Scientist: Which surface does this 68-residue minibinder cover on its target, an HTH arsR-type domain-containing protein?

Target: MNNNVELCQCKEVQDQVVKNIKESIPDEAVVQKLAELFKVFGDGTRLKIIYALLQKELCVCDICEIVEMSQSSVSHQLRLLKTTGLVKYRKEGKTVFYSLDDEHVNSIFSVGLSHIKHKLNI

Starting binder: MKNEADKQDFRNAILLDYPEEDKAEFLAGLTPEERAAYLYFASRIDGASSDEAFEEVARDLQRWLREQ

Folding the sequences together gives this model.
Amino acid sequence: MNNNVELCQCKEVQDQVVKNIKESIPDEAVVQKLAELFKVFGDGTRLKIIYALLQKELCVCDICEIVEMSQSSVSHQLRLLKTTGLVKYRKEGKTVFYSLDDEHVNSIFSVGLSHIKHKLNI
Amino acid sequence: MKNEADKQDFRNAILLDYPEEDKAEFLAGLTPEERAAYLYFASRIDGASSDEAFEEVARDLQRWLREQ
Repeated sequence: MNNNVELCQCKEVQDQVVKNIKESIPDEAVVQKLAELFKVFGDGTRLKIIYALLQKELCVCDICEIVEMSQSSVSHQLRLLKTTGLVKYRKEGKTVFYSLDDEHVNSIFSVGLSHIKHKLNI
Repeated sequence: MKNEADKQDFRNAILLDYPEEDKAEFLAGLTPEERAAYLYFASRIDGASSDEAFEEVARDLQRWLREQ
């Protein structure tokens, strides 16, 4: 029979809690994609474009007018937003329209804005 | 390239990077010279890693389009 001092049961509970958390961390590929997503949100110009598209599907010209930027600058941002899956595109004749890709993009932006407004008491 | 709408479509094809269906339709309507220009500008845009590099390509593209 082992005569060693019994291990603390608090330590066994902590070891299992730590193990469970460690095993639940998303795959590295998922973590990396999530980091990329937040990097795309981390730009003031892109946030203004996302806000405009939250309101309505818009053509490139209307986006330029709303955010007060050149077509080349807006096109650059839209290209990035499309590549990262935040906006979707459709072409009608020679006019191109953009909208947010899905409800998750809406939710991420809206919750973030709400949090900031709360912190700023506005 | 016949009109301003065609020039805008060309500009958009480069800067917005049309998805495959729209890209194929766009490319099918190009002359050989226009296709060569498309490939040149598309390659430069793909290589642009900064806002400044992207804007440089956009300015060169706009200049080329004015001459068409």

Colleague: It covers the target helix running from Gln71 through Lys82, and the neighbouring strands and loop from Tyr89 to Tyr98. The structures, and every verdict on binding, are computed rather than measured.

Scientist: What does asparagine in place of the binder's Asp46 do?

Colleague: It is predicted to be neutral. The salt bridge from helix 3 to target Arg79 becomes a hydrogen bond, which seems an adequate substitute. The starting sequence remains the working design.

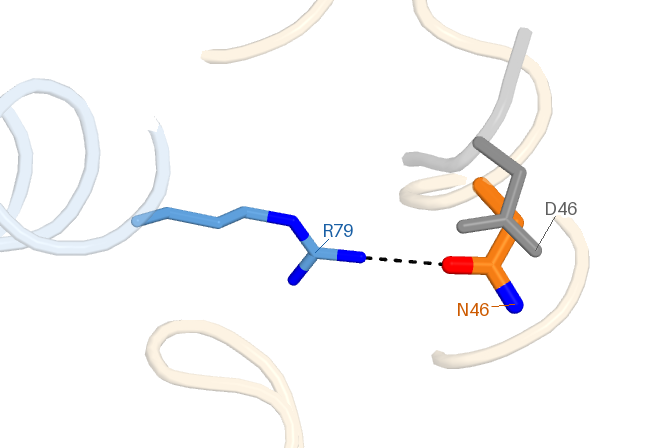
Asparagine in place of Asp46 near target Arg79, with the old side chain gray, the new one orange and the target's residues blue. These views use one predicted model apiece and draw its polar contacts as dashes; the discussion ignores those that don't recur across predictions.

Scientist: And glutamate in place of both Asp9 and Asp17?

Colleague: Predicted affinity falls. In helix 1, Glu9 keeps the contacts with target Lys91 and Lys94. In the following loop, Glu17 loses the salt bridge to target Arg79 and gains a hydrogen bond to Thr83. The trial cannot separate the two edits.

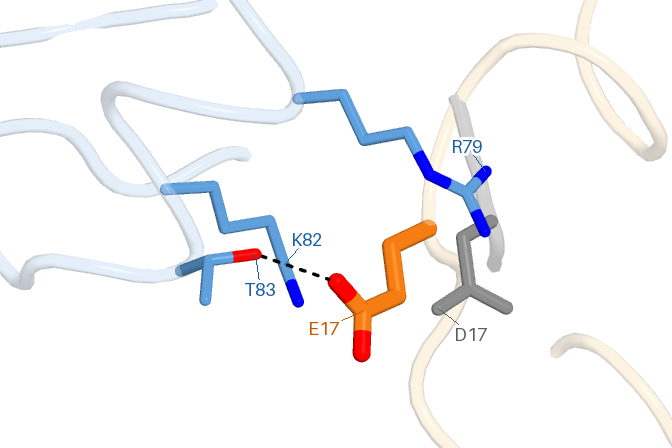
Glutamate in place of Asp17, with target Arg79, Lys82 and Thr83.

Scientist: What about leucine in place of Glu55, in helix 4?

Colleague: It underperforms in silico. Glutamate hydrogen-bonds to target Ser72 and the backbone of Ser73, whereas leucine only rests against Ser72. New hydrogen bonds elsewhere apparently fail to compensate.

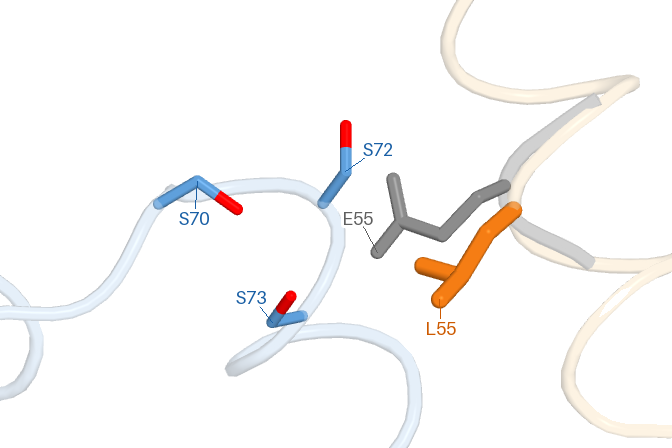
Leucine in place of Glu55, with target Ser70, Ser72 and Ser73.

Scientist: And threonine in place of Glu55?

Colleague: Predicted affinity falls sharply, and the binder cannot be placed reliably. Threonine is polar but short, so together with leucine it suggests that these target serines call for both reach and hydrogen bonding.

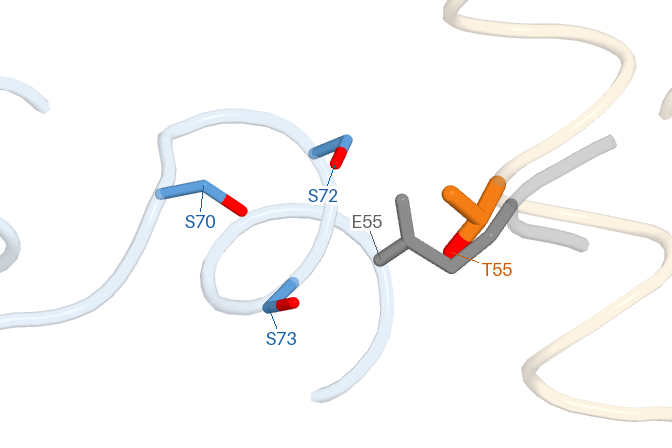
Threonine in place of Glu55, with target Ser70, Ser72 and Ser73.

Scientist: How about methionine in place of Gln8, with alanine in place of Leu15?

Colleague: The pair is predicted to weaken binding. Position 8 trades a hydrogen bond to target Gln71 for packing against Lys94. Leu15 lay against target Ser75 and bonded to Arg79 through the backbone, while alanine only grazes them. Either loss from helix 1 could matter.

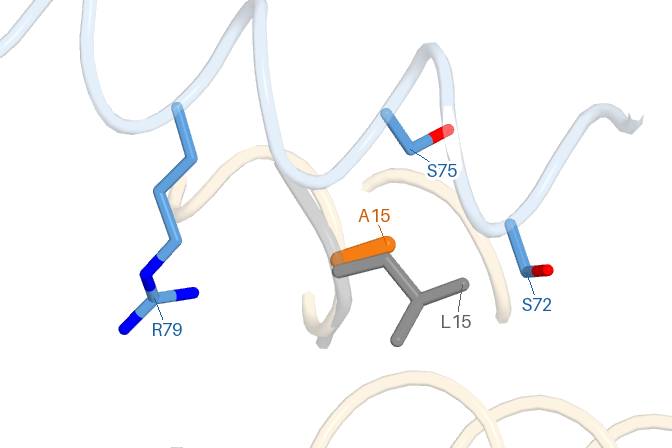
Alanine in place of Leu15, with target Ser72, Ser75 and Arg79.

Scientist: What happens with aspartate in place of Ile14?

Colleague: It is predicted to be strongly deleterious, and no dependable binding arrangement emerges. Ile14 meets target Arg79 through a backbone hydrogen bond, so the contacts don't explain this. Aspartate may destabilize helix 1.

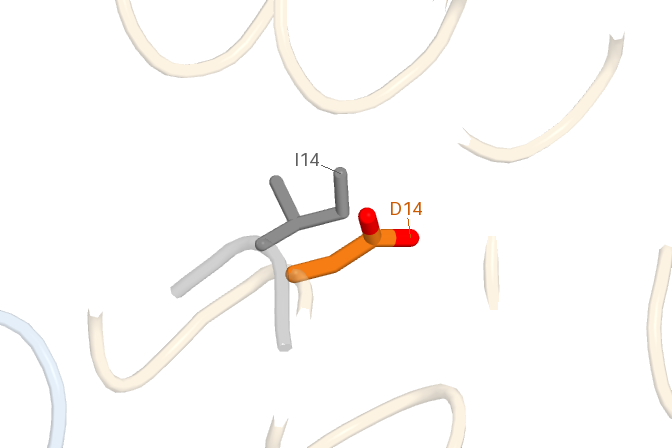
Aspartate in place of the binder's Ile14.

Scientist: And valine in place of Leu15, with lysine in place of Asp17?

Colleague: That variant underperforms badly in silico, leaving its position on the target uncertain. Lysine puts a positive charge where aspartate paired with target Arg79, and valine may reach target Ser75 less well than leucine. Neither explanation is isolated here.

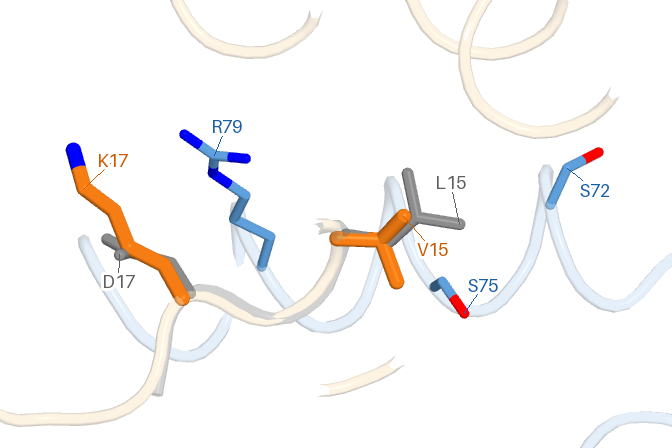
Valine in place of Leu15 and lysine in place of Asp17, with target Ser72, Ser75 and Arg79.

Scientist: What of tyrosine in place of Asp9, with asparagine in place of Arg11?

Colleague: Predicted affinity falls steeply, with no trustworthy model of the complex. Tyrosine cannot reproduce the salt bridge to target Lys91, and asparagine may be too short for arginine's hydrogen bond to target Gln71. Either or both could be responsible.

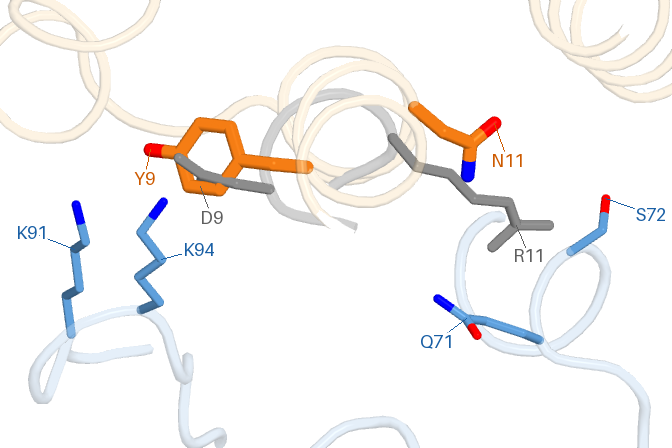
Tyrosine in place of Asp9 and asparagine in place of Arg11, with target Gln71, Ser72, Lys91 and Lys94.

Scientist: And arginine in place of Leu16?

Colleague: It is predicted to weaken binding greatly, and its placement is unresolved. At the end of helix 1, leucine nestles among target Ser75, Leu78, Val96 and Tyr98. That largely nonpolar pocket probably accommodates a long, charged side chain poorly.

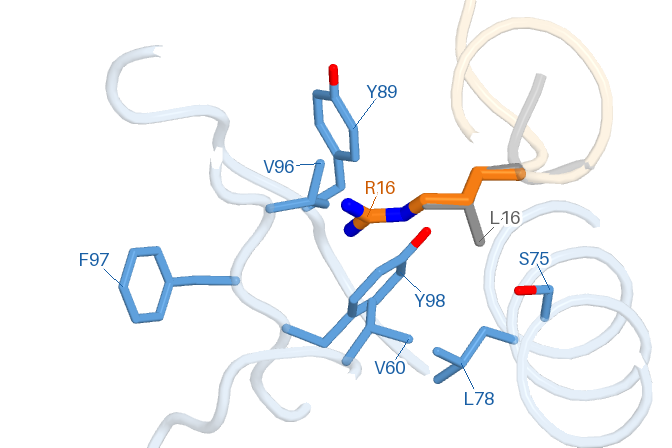
Arginine in place of Leu16, laid onto the earlier design's pose, with target residues including Ser75, Leu78, Val96 and Tyr98.

Scientist: What does glycine in place of both Asp17 and Glu20 do?

Colleague: This pair outperforms the starting sequence in silico and gives the new working design. Gly17 keeps the backbone hydrogen bond to target Lys82 but gives up the packing and salt bridge with Arg79. Position 20 has no lasting target contact either way. The contacts don't account for the gain, though glycines might let the loop bend with less strain.

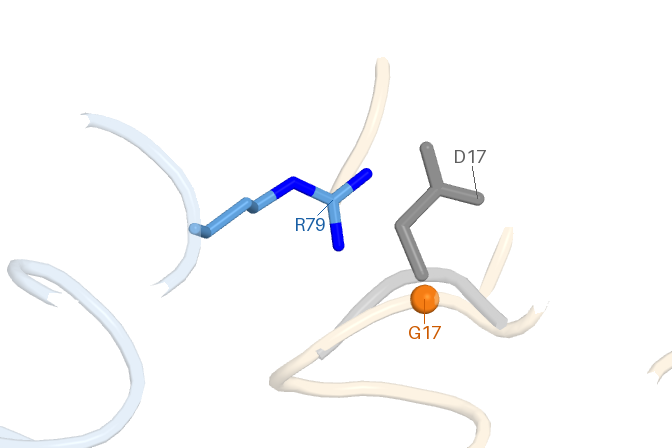
Glycine in place of Asp17, with target Arg79.

Scientist: And valine in place of Phe26, in helix 2?

Colleague: Predicted affinity rises, so valine joins the working design. Neither residue consistently touches the target. Elsewhere, binder Asp51 gains a hydrogen bond to target His76 and binder Glu55 settles against target Ser72, while binder Asn12 and Leu15 lose some packing. The helices may be shifting subtly.

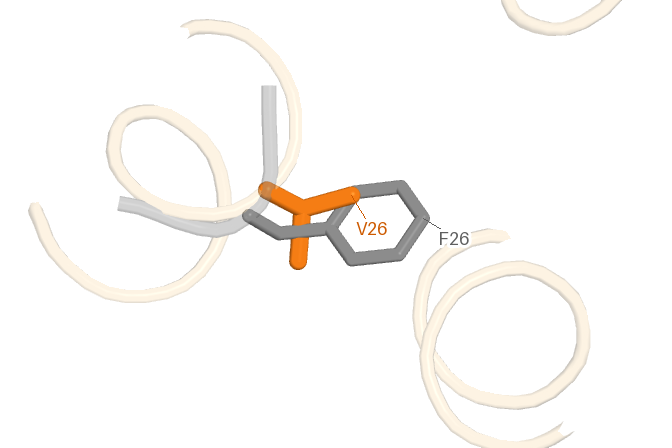
Valine in place of the binder's Phe26.

Scientist: What about valine in place of Phe54, in helix 4?

Colleague: It is predicted to be highly deleterious. Valine still touches target His76, but binder Asp51 loses its hold on that histidine, and binder Leu15 its backbone bond to target Arg79. The broad aromatic ring probably seats this region better.

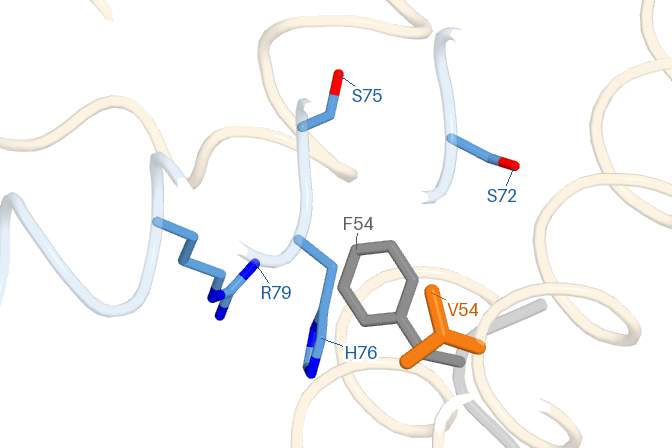
Valine in place of Phe54, with target Ser72, Ser75, His76 and Arg79.

Scientist: And isoleucine in place of Leu16?

Colleague: It underperforms by a wide margin in silico. On the target, it keeps Tyr98 and picks up Lys82 and a backbone bond to Arg79, but leaves Ser75, Leu78 and Val96. The pocket seems to select for shape as well as hydrophobicity.

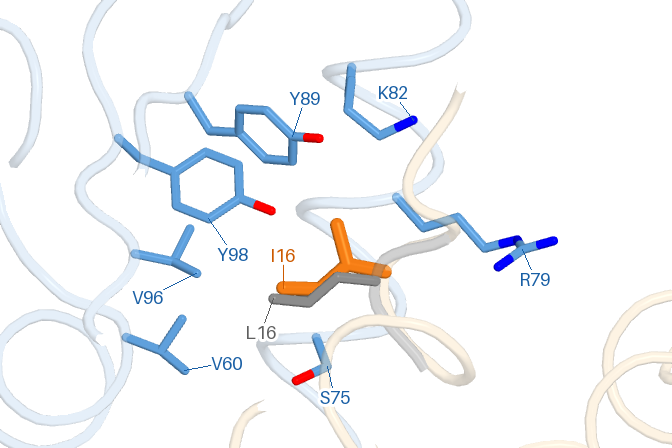
Isoleucine in place of Leu16, with target residues including Ser75, Arg79, Lys82, Val96 and Tyr98.

Scientist: How does glutamate in place of both Asp9 and Asp22 fare?

Colleague: Predicted affinity falls a long way. Glu9 retains target Lys91 and Lys94, and Glu22, in helix 2, retains target Tyr89 and Lys91, so the local contacts offer no explanation. Binder Glu55 loses contacts with target Ser72 and Ser73, hinting that the added length displaces the binder.

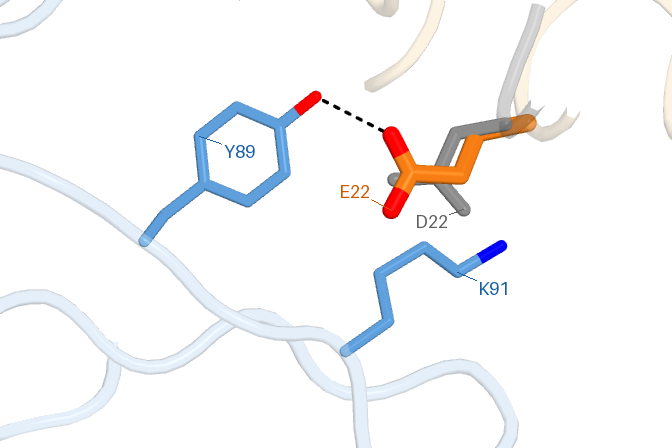
Glutamate in place of Asp22, with target Tyr89 and Lys91.

Scientist: And histidine in place of Leu16?

Colleague: It is predicted to weaken binding severely. Histidine touches target Val60 and hydrogen-bonds to Ser75 and Tyr98, but loses Leu78 and Val96. Polar bonds apparently cannot replace leucine's nonpolar fit.

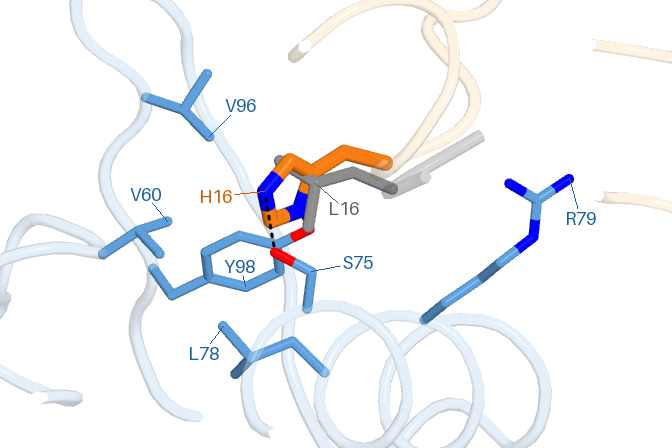
Histidine in place of Leu16, with target residues including Val60, Ser75, Leu78, Val96 and Tyr98.

Scientist: What about aspartate in place of Phe54?

Colleague: It underperforms heavily in silico. Aspartate stays against target His76, adding a hydrogen bond to it and a salt bridge to Arg79. However, binder Asp46 and Ile14 lose their bonds to that arginine, so the new charge may simply compete with existing partners while sacrificing the ring.

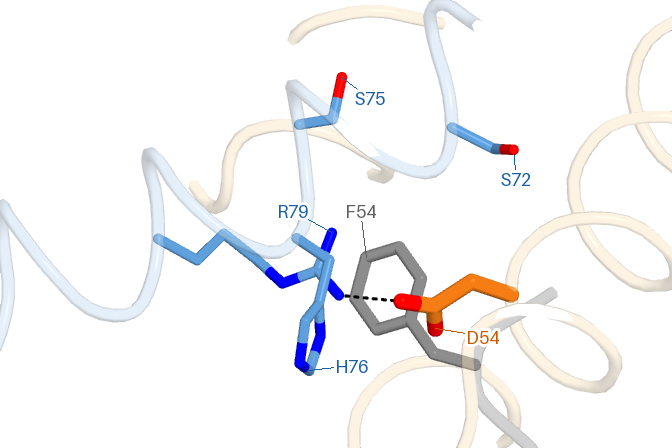
Aspartate in place of Phe54, with target Ser72, Ser75, His76 and Arg79.

Scientist: And glutamate in place of Pro19?

Colleague: The edit is predicted to be beneficial and enters the working design. Proline leaned on target Tyr89, whereas glutamate makes a backbone hydrogen bond to it and a salt bridge to target Lys82. Both the complementary charge and a loop freed from proline's ring plausibly help.

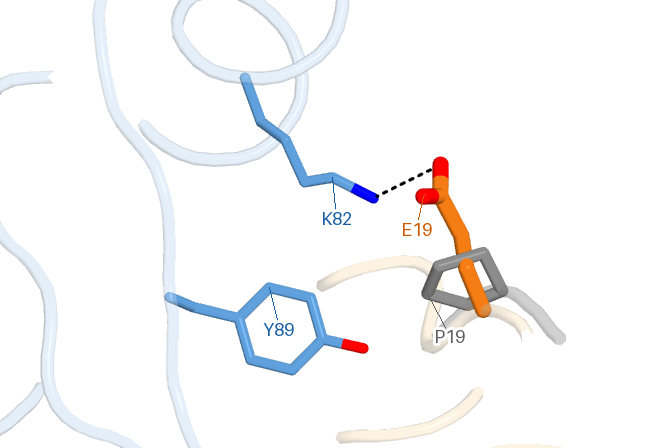
Glutamate in place of Pro19, with target Lys82 and Tyr89.

Scientist: Which design is best overall?

Colleague: The one with glycine in place of Asp17 and Glu20, glutamate in place of Pro19, and valine in place of Phe26. It far outperforms the start in silico, and its interface is modelled with confidence.

Final binder: MKNEADKQDFRNAILLGYEGEDKAEVLAGLTPEERAAYLYFASRIDGASSDEAFEEVARDLQRWLREQ

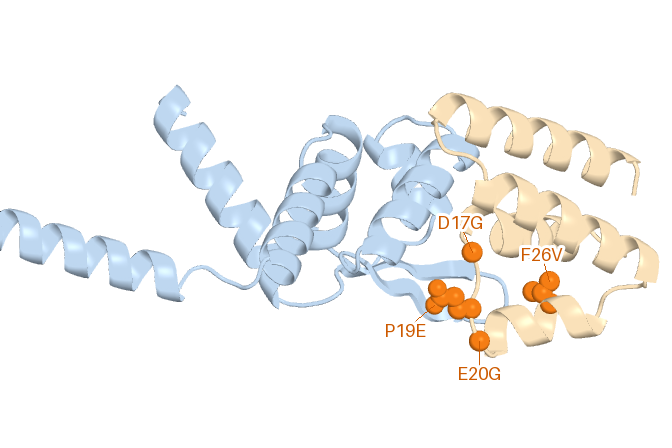
The whole final complex, with the target pale blue, the binder pale orange and side chains that differ from the start as orange spheres.

Scientist: So what does this target want from a binder?

Colleague: The predictions favor leucine at binder position 16, filling the pocket by target Leu78, Val96 and Tyr98. They also favor phenylalanine at 54 against target His76, and glutamate at 55 reaching target Ser72 and Ser73.

The target's basic residues suit well-placed acids: glutamate at binder position 19 for Lys82 and, judging only from paired edits, short aspartates at 9 and 22 near Lys91. At binder position 46, aspartate or asparagine serves for target Arg79. The glycine pair at 17 and 20 and valine at 26 appear to help indirectly.

The predictions argue against aspartate at 14, valine or aspartate at 54, and a short or nonpolar side chain at 55. At 16, they disfavor charge, polarity and even a change in branching.